A lone methionine sits among the charged side chains of a largely helical site on a bacterial nitrogen regulatory protein of the P-II family, the target here. The binder is an antibody Fv, whose heavy chain (HC) and light chain (LC) are each numbered sequentially. Every structure and binding effect described below is computed rather than measured.

The target sequence is: MKTVFIVYNQALTERVEHILDKLNIRGYSRWPQVQGRGSINGEPHQGTHTWPALNEAVLTVVEDAKVEELMTLLRRLNDKAEMQGLRAFIWDAEIGI

The starting design is: VH: QVQLQESGPGLVKPSETLSLTCTVSGFSISHGEWHWVRQAPGKGLEWLGVIIVLGDAEYNTPFTSRLTISVDTSKNQFSLKLSSVTAADTAVYYCARIDYLRGVHWGQGTLVTVSS VL: EIVLTQSPDFQSVTPKEKVTITCRASQSVGDVLHWYQQKPDQSPKLLIKHSSESASGIPSRFSGSGSGTDFTLTINSLEAEDAATYYCQQSKSDSETFGQGTKLEIK

Co-folded model of the target and the binder:
């Protein structure tokens, strides 16, 4: 099992959720608004003078077999993003409960 | 190790449909990005399109009306159909798995000649 | 469509010299630009990904740099086996493109 943590610009929300649905990843937690500074993909996330970053995050635990497909789709999404992208972090997971 | 092999007719008549198949071994076609690229004799590489996991496809802009890329997971194959061909479509056609995280693999290429 | 223009189109070079190939994009591709090597009668081979990351098994004499619209592939101390055609390729756009190619020959 792997824990996958995805932080992304809120403009990508529908695309990230679509990827999760396509891979049948139904069990995840989502933070619908995350304030951040700097850039996830190396480009500054510049809102207006109201907030510096408009991000979301998803945490999910998936079988190792799904990690390859998930990373392929997320990397493609990140490469294609015009202004802001995403980061994905992967850890080994032990299920406690 | 991933291996890709193009197959199909080497000669196609003008106005007909060019049809090629890429057979993949050593890896499941259900994962990754599967590309077609061509190279006219003495010319550079030209990207044609990609089919992504679960059947999404993207095509090079000039080809959007003529090109279809499809996948057959039961045969571990993906295919190219290019309609209404002309002599300008004569080229070596490559299939490729392009994943900049996990690796890039190319077929050997197959020459298709469009001629009366 | 994003057009990639390489320079030079052709270069004849002596072994052990430094070679620089440039790629200019018609609009920004960020760092989503890659370099391929193609030897005669062979399939393309990935050298550099995302502007500056070396592909697995590529000799250290190959390096890449740049972002936005201007990119460079550098071969430090050219070897005879590096005689090939080199292509830049962008995958930023949904319609991906290759540069026209740069042919290197060994004198």
């Amino acid at each position: 099992m792997k824990t996958v943590f995805i932080v992304y610009n809120q403009a990508l929300t529908e695309r990230v959720e679509h990827i999760l649905d396509k891979l049948n990843i139904r069990g995840y937690s989502r933070w619908p608004q995350v304030q951040g500074r700097g850039s996830i993909n190396g480009e500054p996330h510049q809102g207006t003078h109201t907030w510096p970053a408009l991000n979301e995050a998803v945490l999910t635990v998936v079988e190792d077999a799904k990690v390859e497909e998930l990373m392929t789709l997320l990397r493609r999404l990140n490469d294609k993003a015009e202004m802001q992208g995403l980061r994905a972090f992967i850890w080994d997971a032990e299920i406690g409960i | 190790q991933v291996q890709l092999q193009e197959s199909g007719p080497g000669l196609v008549k003008p106005s007909e449909t060019l049809s090629l198949t890429c057979t993949v071994s050593g890896f499941s076609i259900s994962h990754g990005e599967w590309h077609w690229v061509r190279q006219a004799p003495g010319k550079g590489l030209e990207w044609l399109g990609v089919i992504i996991v679960l059947g999404d496809a993207e095509y090079n802009t000039p080809f959007t009306s003529r090109l279809t890329i499809s996948v057959d997971t039961s045969k571990n194959q993906f295919s190219l159909k290019l309609s209404s061909v002309t002599a300008a479509d004569t080229a070596v056609y490559y299939c490729a798995r392009i994943d900049y995280l996990r690796g890039v693999h190319w077929g050997q290429g197959t020459l298709v000649t469009v001629s009366s | 469509e994003i057009v990639l223009t390489q320079s030079p189109d052709f270069q004849s070079v002596t072994p052990k010299e430094k070679v620089t190939i440039t790629c200019r994009a018609s609009q920004s591709v960020g760092d989503v630009l890659h370099w391929y090597q193609q030897k005669p009668d062979q399939s393309p081979k990935l050298l550099i990904k995302h502007s500056s990351e070396s592909a697995s098994g590529i000799p250290s004499r190959f390096s890449g740099s740049g972002s936005g619209t201007d990119f460079t592939l550098t071969i430090n101390s050219l070897e005879a086996e590096d005689a090939a055609t080199y292509y830049c390729q962008q995958s930023k756009s949904d319609s991906e493109t290759f540069g026209q190619g740069t042919k290197l020959e060994i004198k």

At the outset, HC L101 rests against that methionine, target M71, while HC R102, HC E33 and LC E96 form salt bridges with target E68, R76 and K80, respectively. Each mutant is built on and compared with the template, the best design so far.

The first mutant changes HC D to P at position 56 and R to Y at position 102. HC D56 has no lasting target contact, whereas R102 packs and pairs with target E68. In comparison to the template, this binder shows a large loss of predicted affinity. No reliable complex emerges, so either a backbone constrained by proline or the missing salt bridge could be responsible.

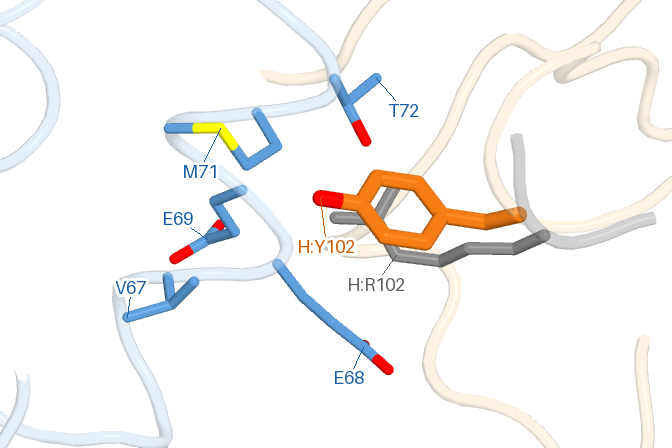
HC R to Y at position 102 is overlaid on the template pose near target E68 and M71, with the old side chain gray, the new one orange and the target blue. The close-ups each come from a single predicted structure, whose polar contacts are dashed; the text counts only contacts that most of the models share.

HC R to Y at position 102 is next paired with HC L to S at position 54, where the leucine lies against target K22. Following these mutations, the complex shows improved predicted binding and becomes the template. HC S54 only grazes K22, Y102 packs against target E68 and M71, and HC R97 takes up a salt bridge with E68. The ring plausibly adds nonpolar contact while another arginine satisfies the charge, which casts suspicion on the earlier proline.

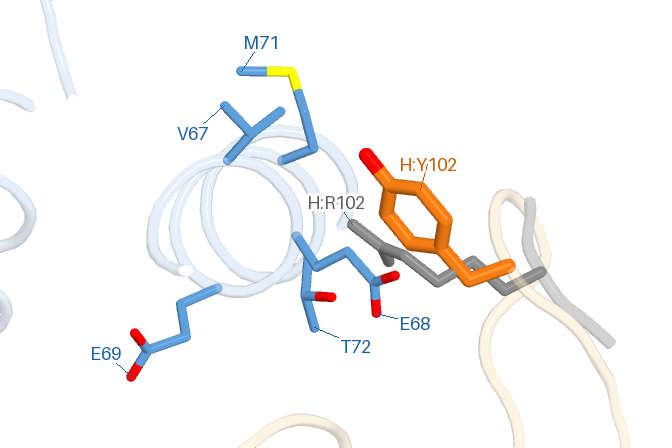
HC R to Y at position 102 is shown with target E68, M71 and T72.

The next mutant carries HC G to D at position 32, with LC S to G at position 91 and D to E at position 94. HC G32 brushes target T72, while LC S91 makes a backbone hydrogen bond with target K80, which LC D94 just reaches. Due to these mutations, the modelled interaction is severely undermined. The binder cannot be placed with confidence; crowding by aspartate in a glycine's space is one possible cause.

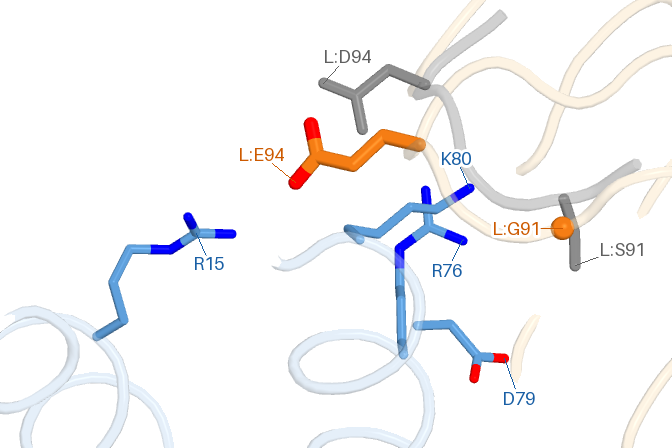
LC S to G at position 91 and D to E at position 94 are overlaid on the template pose near target K80.

HC L to R at position 101 is combined with LC K to H at position 92. The leucine packs against target M71 and R75, and the lysine hydrogen-bonds to the backbone of target A81. Relative to the template, predicted affinity falls sharply. No dependable structure results, but arginine would bring a positive charge beside R75, at a spot that seems suited to a nonpolar group.

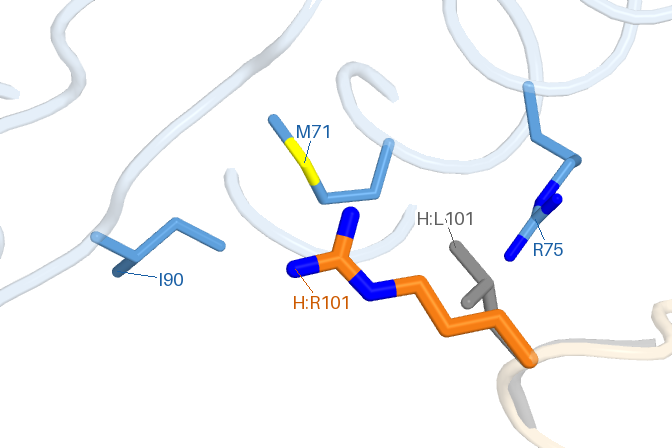
HC L to R at position 101 is overlaid on the template pose near target M71, R75 and I90.

LC K to H at position 92 then accompanies HC Y to H at position 102, whose tyrosine covers target E68 and M71. Following these mutations, the complex shows greatly impaired predicted binding. Its geometry is uncertain. The smaller, more polar ring may cover M71 poorly, although the LC mutation could equally be the cause.

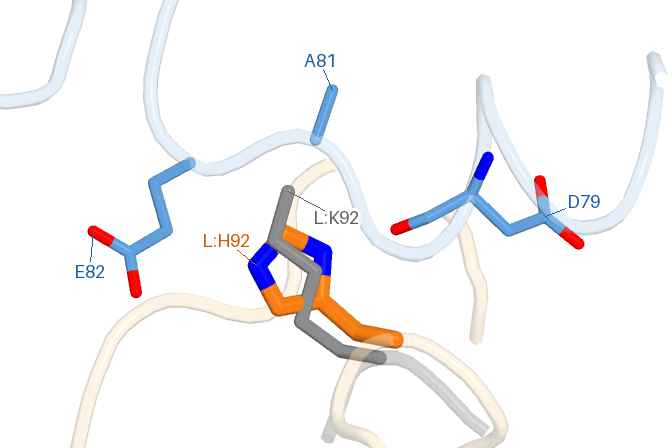
LC K to H at position 92 is overlaid on the template pose near target D79, A81 and E82.

Another mutant joins LC K to H at position 92 to LC D to N at position 31, an aspartate without a steady target partner. Due to this pair, the predicted interaction is strongly undermined. No trustworthy pose is found, and the recurring histidine suggests that this template depends on the lysine's bond to target A81.

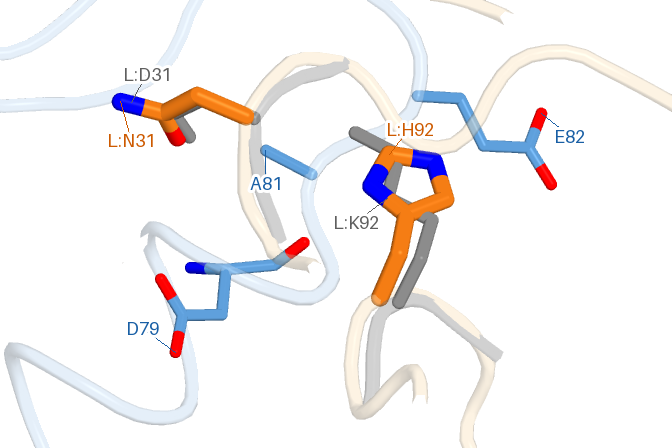
LC K to H at position 92 and D to N at position 31 are overlaid on the template pose near target D79, A81 and E82.

HC S to R at position 30 comes with HC L to R at position 101. The serine skims target E69, and the leucine contacts target M71 and R75. Compared with the template, the binder shows a large loss of computed affinity. It has no well-defined placement, and although neither mutant containing HC R101 isolates it, both fit repulsion by R75.

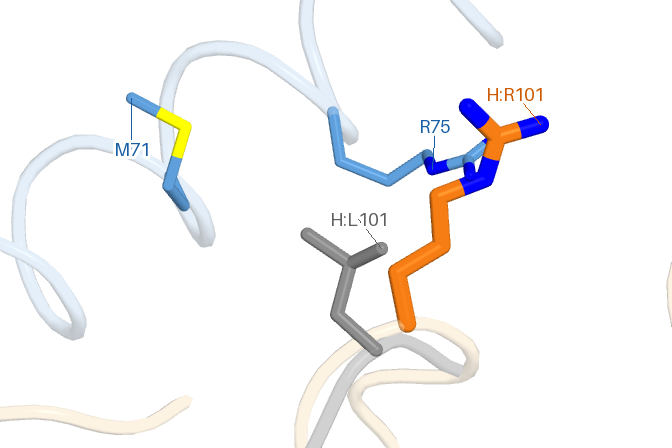
HC L to R at position 101 is overlaid on the template pose beside target M71 and R75.

The HC next receives E to D at position 33 and V to L at position 50. E33 packs against target T72 and forms a salt bridge with target R76, which V50 touches lightly. Following these mutations, modelled binding is badly impaired. No reliable structure shows why, but aspartate may be too short to reach R76, or leucine may crowd its neighbours.

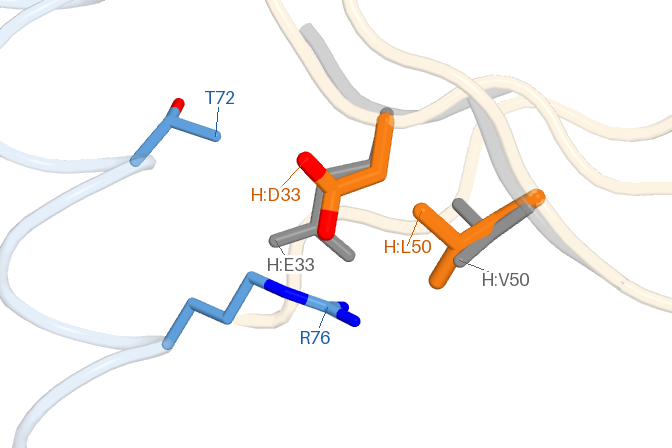
HC E to D at position 33 and V to L at position 50 are overlaid on the template pose near target T72 and R76.

HC I to V at position 52 is tried with LC G to N at position 30 and K to H at position 92. The isoleucine leans on target R76, the glycine has no stable contact, and the lysine bonds to target A81. Against the template, this binder gains predicted affinity, and all three mutations are carried forward. HC V52 still meets R76, LC N30 hydrogen-bonds to the backbone of target A81 and E82, and LC H92 to that of target D79. HC F27 and H31 also settle against target E68, and HC S54 bonds to target K22. Asparagine may take over the lysine's role, which would explain why histidine is now accommodated.

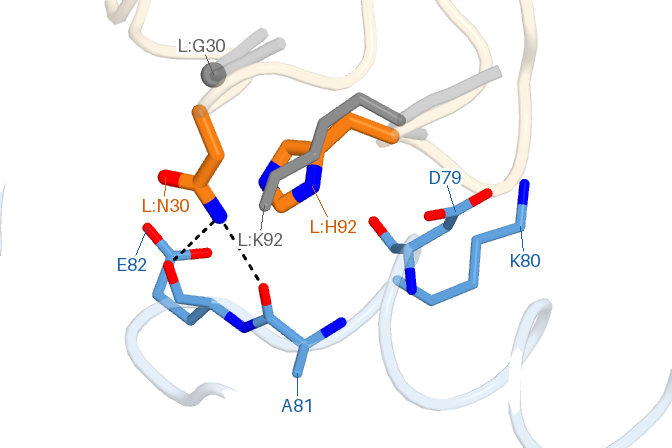
LC K to H at position 92 and G to N at position 30 are shown with target D79 through E82.

The next mutant has HC F to K at position 27 and LC H to Q at position 50. The phenylalanine packs against target E68; the histidine lies against target R75 and D79 and hydrogen-bonds to the latter. Due to these mutations, the computed interaction is greatly undermined. HC K27 forms a salt bridge with E68 and LC Q50 keeps the D79 bond, but the binder shifts and HC S54 loses its bond to target K22. Polar contacts apparently do not make up for the packing of the two rings.

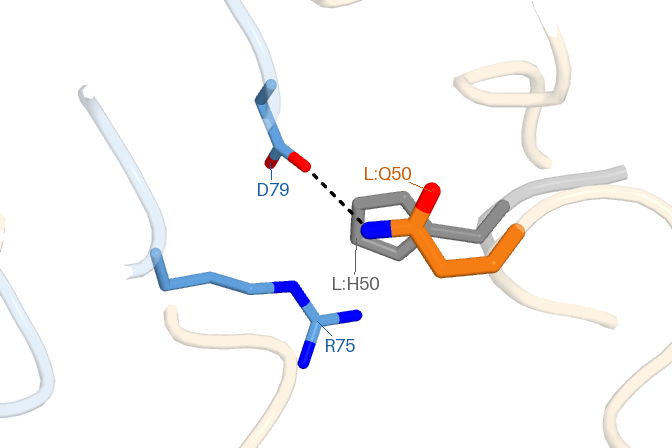
LC H to Q at position 50 is shown with target R75 and D79.

Three HC mutations come together: F to Y at position 27, V to I at position 50 and D to T at position 99. F27 contacts target E68, V50 grazes target R76, and D99 hydrogen-bonds to target T72 while lying near the like charge of E68. Following these mutations, the complex shows severely impaired predicted binding. No credible pose is obtained. Extra bulk at position 50, also present in the earlier leucine mutant, or a disturbed loop around position 99 may be responsible.

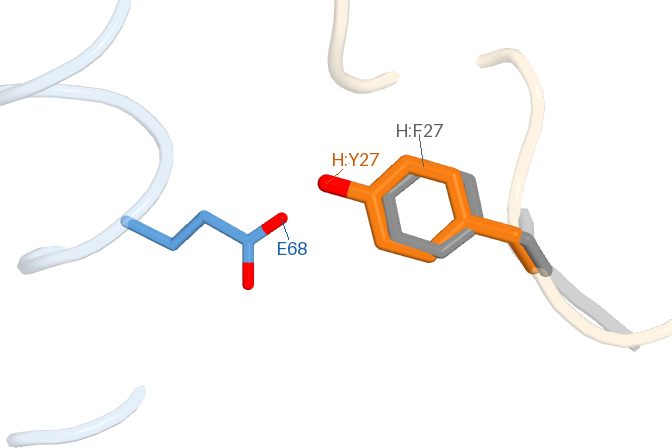
HC F to Y at position 27 is overlaid on the template pose beside target E68.

HC F to Y at position 27, again at target E68, is then paired with HC G to D at position 103, which has no regular target contact. Due to these mutations, the predicted interaction is reinforced, and this mutant becomes the template. Y27 keeps the packing and adds a hydrogen bond to E68, as suits a hydroxyl facing a carboxylate. HC E33 gains a salt bridge with target R75, and HC Y100 packs against E68 and M71. In exchange, HC S54 and D99 give up hydrogen bonds to target K22 and T72, and HC L101 leaves M71. HC D103 makes no steady contact but may reshape its loop, so neither mutation takes sole credit.

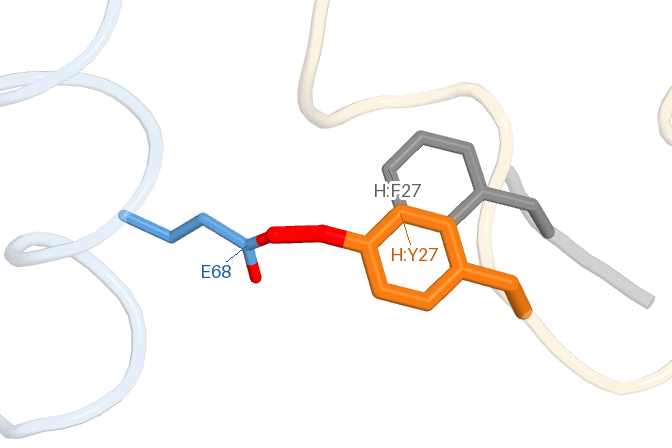
HC F to Y at position 27 is shown with target E68.

HC S to G at position 54 and G to I at position 55 accompany LC S to Y at position 91. HC S54 has a backbone hydrogen bond with target K22 and also bonds to target E69, G55 brushes K22, and LC S91 has its backbone bond with target K80. In comparison to the template, the binder loses predicted affinity. Both backbone bonds survive, HC I55 meets target L73, and LC Y91 packs against target R75, D79 and K80 and bonds to R76. The lost E69 bond or strain from the larger side chains may outweigh these additions.

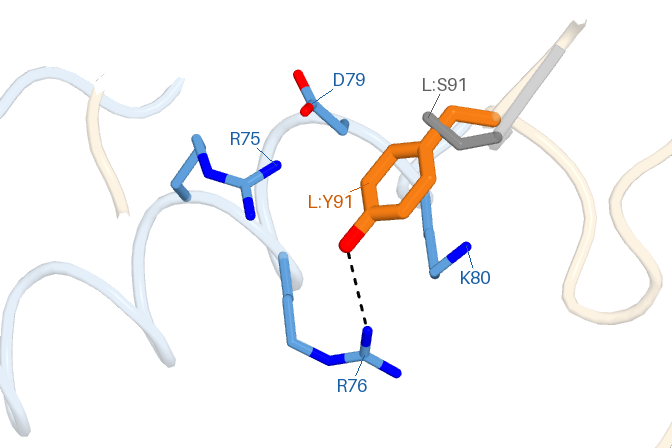
LC S to Y at position 91 is shown with target R75, R76, D79 and K80.

LC D to N at position 31 and S to A at position 51 replace residues without persistent target contacts. Following these mutations, the complex shows essentially unchanged predicted binding, and the template stays. LC N31 hydrogen-bonds to target Q84, a peripheral contact that seems to add little, while A51 remains unengaged.

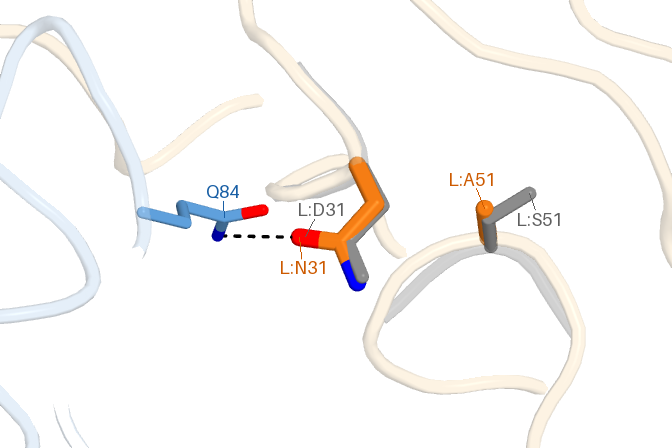
LC D to N at position 31 and S to A at position 51 are shown with target Q84.

HC D to G at position 56 and A to T at position 57 likewise alter residues with no steady partner. With these mutations, the modelled interaction is largely undisturbed, and neither is kept. The new residues do not engage the target, and LC S91 loses its backbone bond with target K80 at little apparent cost. The aspartate at HC position 56 thus seems dispensable, consistent with proline having posed a backbone problem.

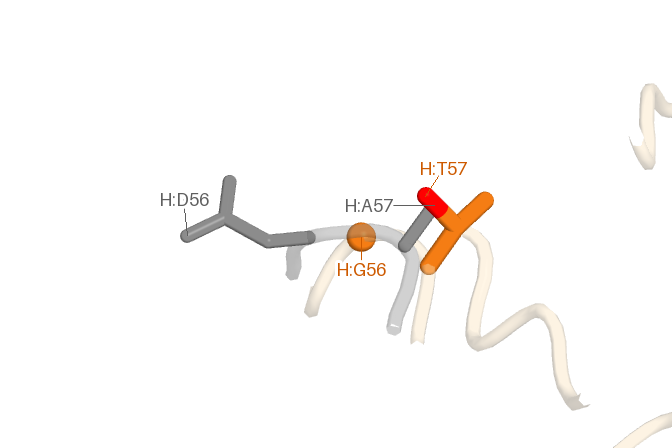
HC D to G at position 56 and A to T at position 57 are shown with no target residue close enough to draw.

HC G to D at position 55, where glycine just reaches target K22, is combined with LC D to N at position 31, where aspartate lacks a partner. Compared with the template, which is retained, the binder shows about the same predicted affinity. HC D55 forms a salt bridge with K22 and LC N31 bonds to target Q84, perhaps merely replacing interactions with water.

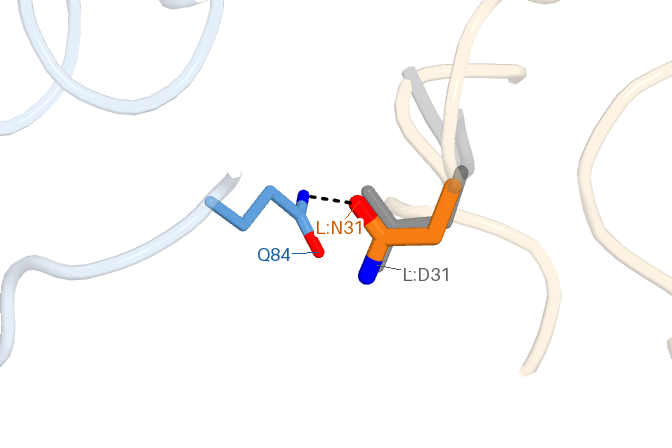
LC D to N at position 31 is shown with target Q84.

HC G to D at position 55 recurs with LC S to T at position 52, a serine with no sustained contact. Following these mutations, computed binding is about unchanged, and the template stands. The salt bridge with target K22 forms again, LC T52 stays unengaged, and the LC S91 bond with target K80 lapses. Pairing with a flexible lysine appears to bring little here.

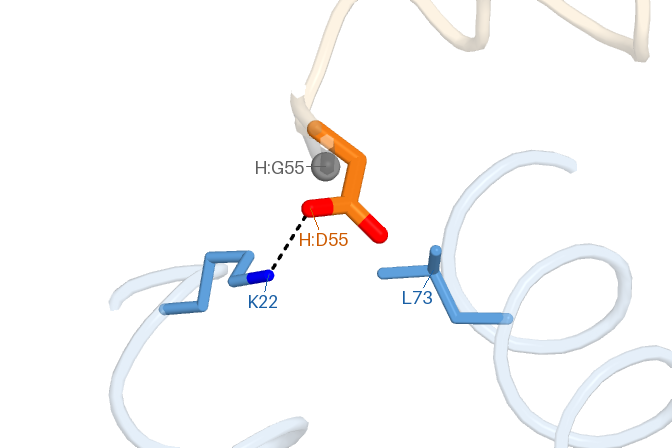
HC G to D at position 55 is shown with target K22 and L73.

HC I to V at position 98, where isoleucine skims target R75, is paired with LC D to N at the unengaged position 31. With these mutations, the predicted interaction is essentially undisturbed, and neither is adopted. HC V98 still skims R75, LC N31 only grazes target Q84, and the LC S91 bond with target K80 is lost. Both mutated positions appear marginal to the interface.

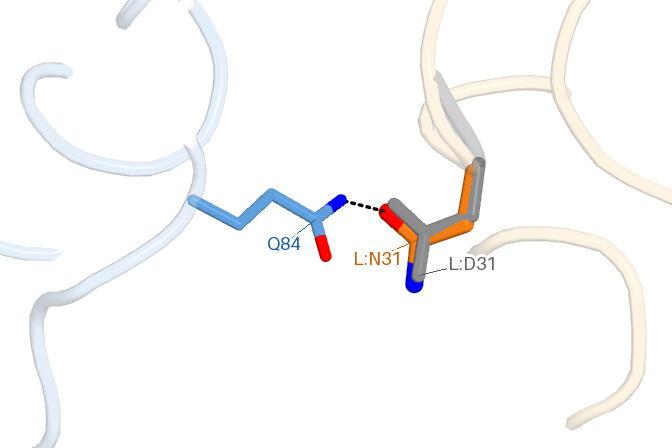
LC D to N at position 31 is shown near target Q84.

The best design overall carries HC Y27, V52, S54, Y102 and D103 with LC N30 and H92. It is predicted to bind far better than the starting design, with moderate confidence in the modelled interface.

Its sequence is: VH: QVQLQESGPGLVKPSETLSLTCTVSGYSISHGEWHWVRQAPGKGLEWLGVIVVSGDAEYNTPFTSRLTISVDTSKNQFSLKLSSVTAADTAVYYCARIDYLYDVHWGQGTLVTVSS VL: EIVLTQSPDFQSVTPKEKVTITCRASQSVNDVLHWYQQKPDQSPKLLIKHSSESASGIPSRFSGSGSGTDFTLTINSLEAEDAATYYCQQSHSDSETFGQGTKLEIK

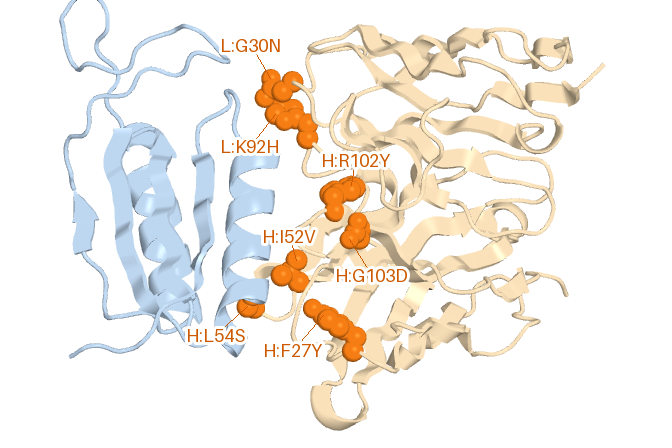
The whole complex is shown with the target pale blue, the binder pale orange and side chains that differ from the start as orange spheres.

The predictions favor a binder that covers target E68, M71 and R75 with aromatic side chains while satisfying the charges. Tyrosines at HC positions 27, 100 and 102 supply the packing, HC R97 pairs with E68, and the glutamate at HC position 33 bridges to target R75 and R76, with HC V52 against the latter. Around target D79 through E82, they favor hydrogen bonds: LC H50 with D79, LC N30 together with H92 along the target backbone, and backbone bonds between LC serines and K80. A small hydroxyl side chain at HC position 54 suits target E69.

The predictions disfavor mutants that put arginine at HC position 101 or proline at 56, shorten HC E33, enlarge HC V50 or G32, remove the rings at HC position 27 and LC position 50, or introduce LC H92 without N30, although each of these is seen only alongside other mutations. Extra polar contacts at the rim, to target K22 or Q84, bring no clear predicted gain.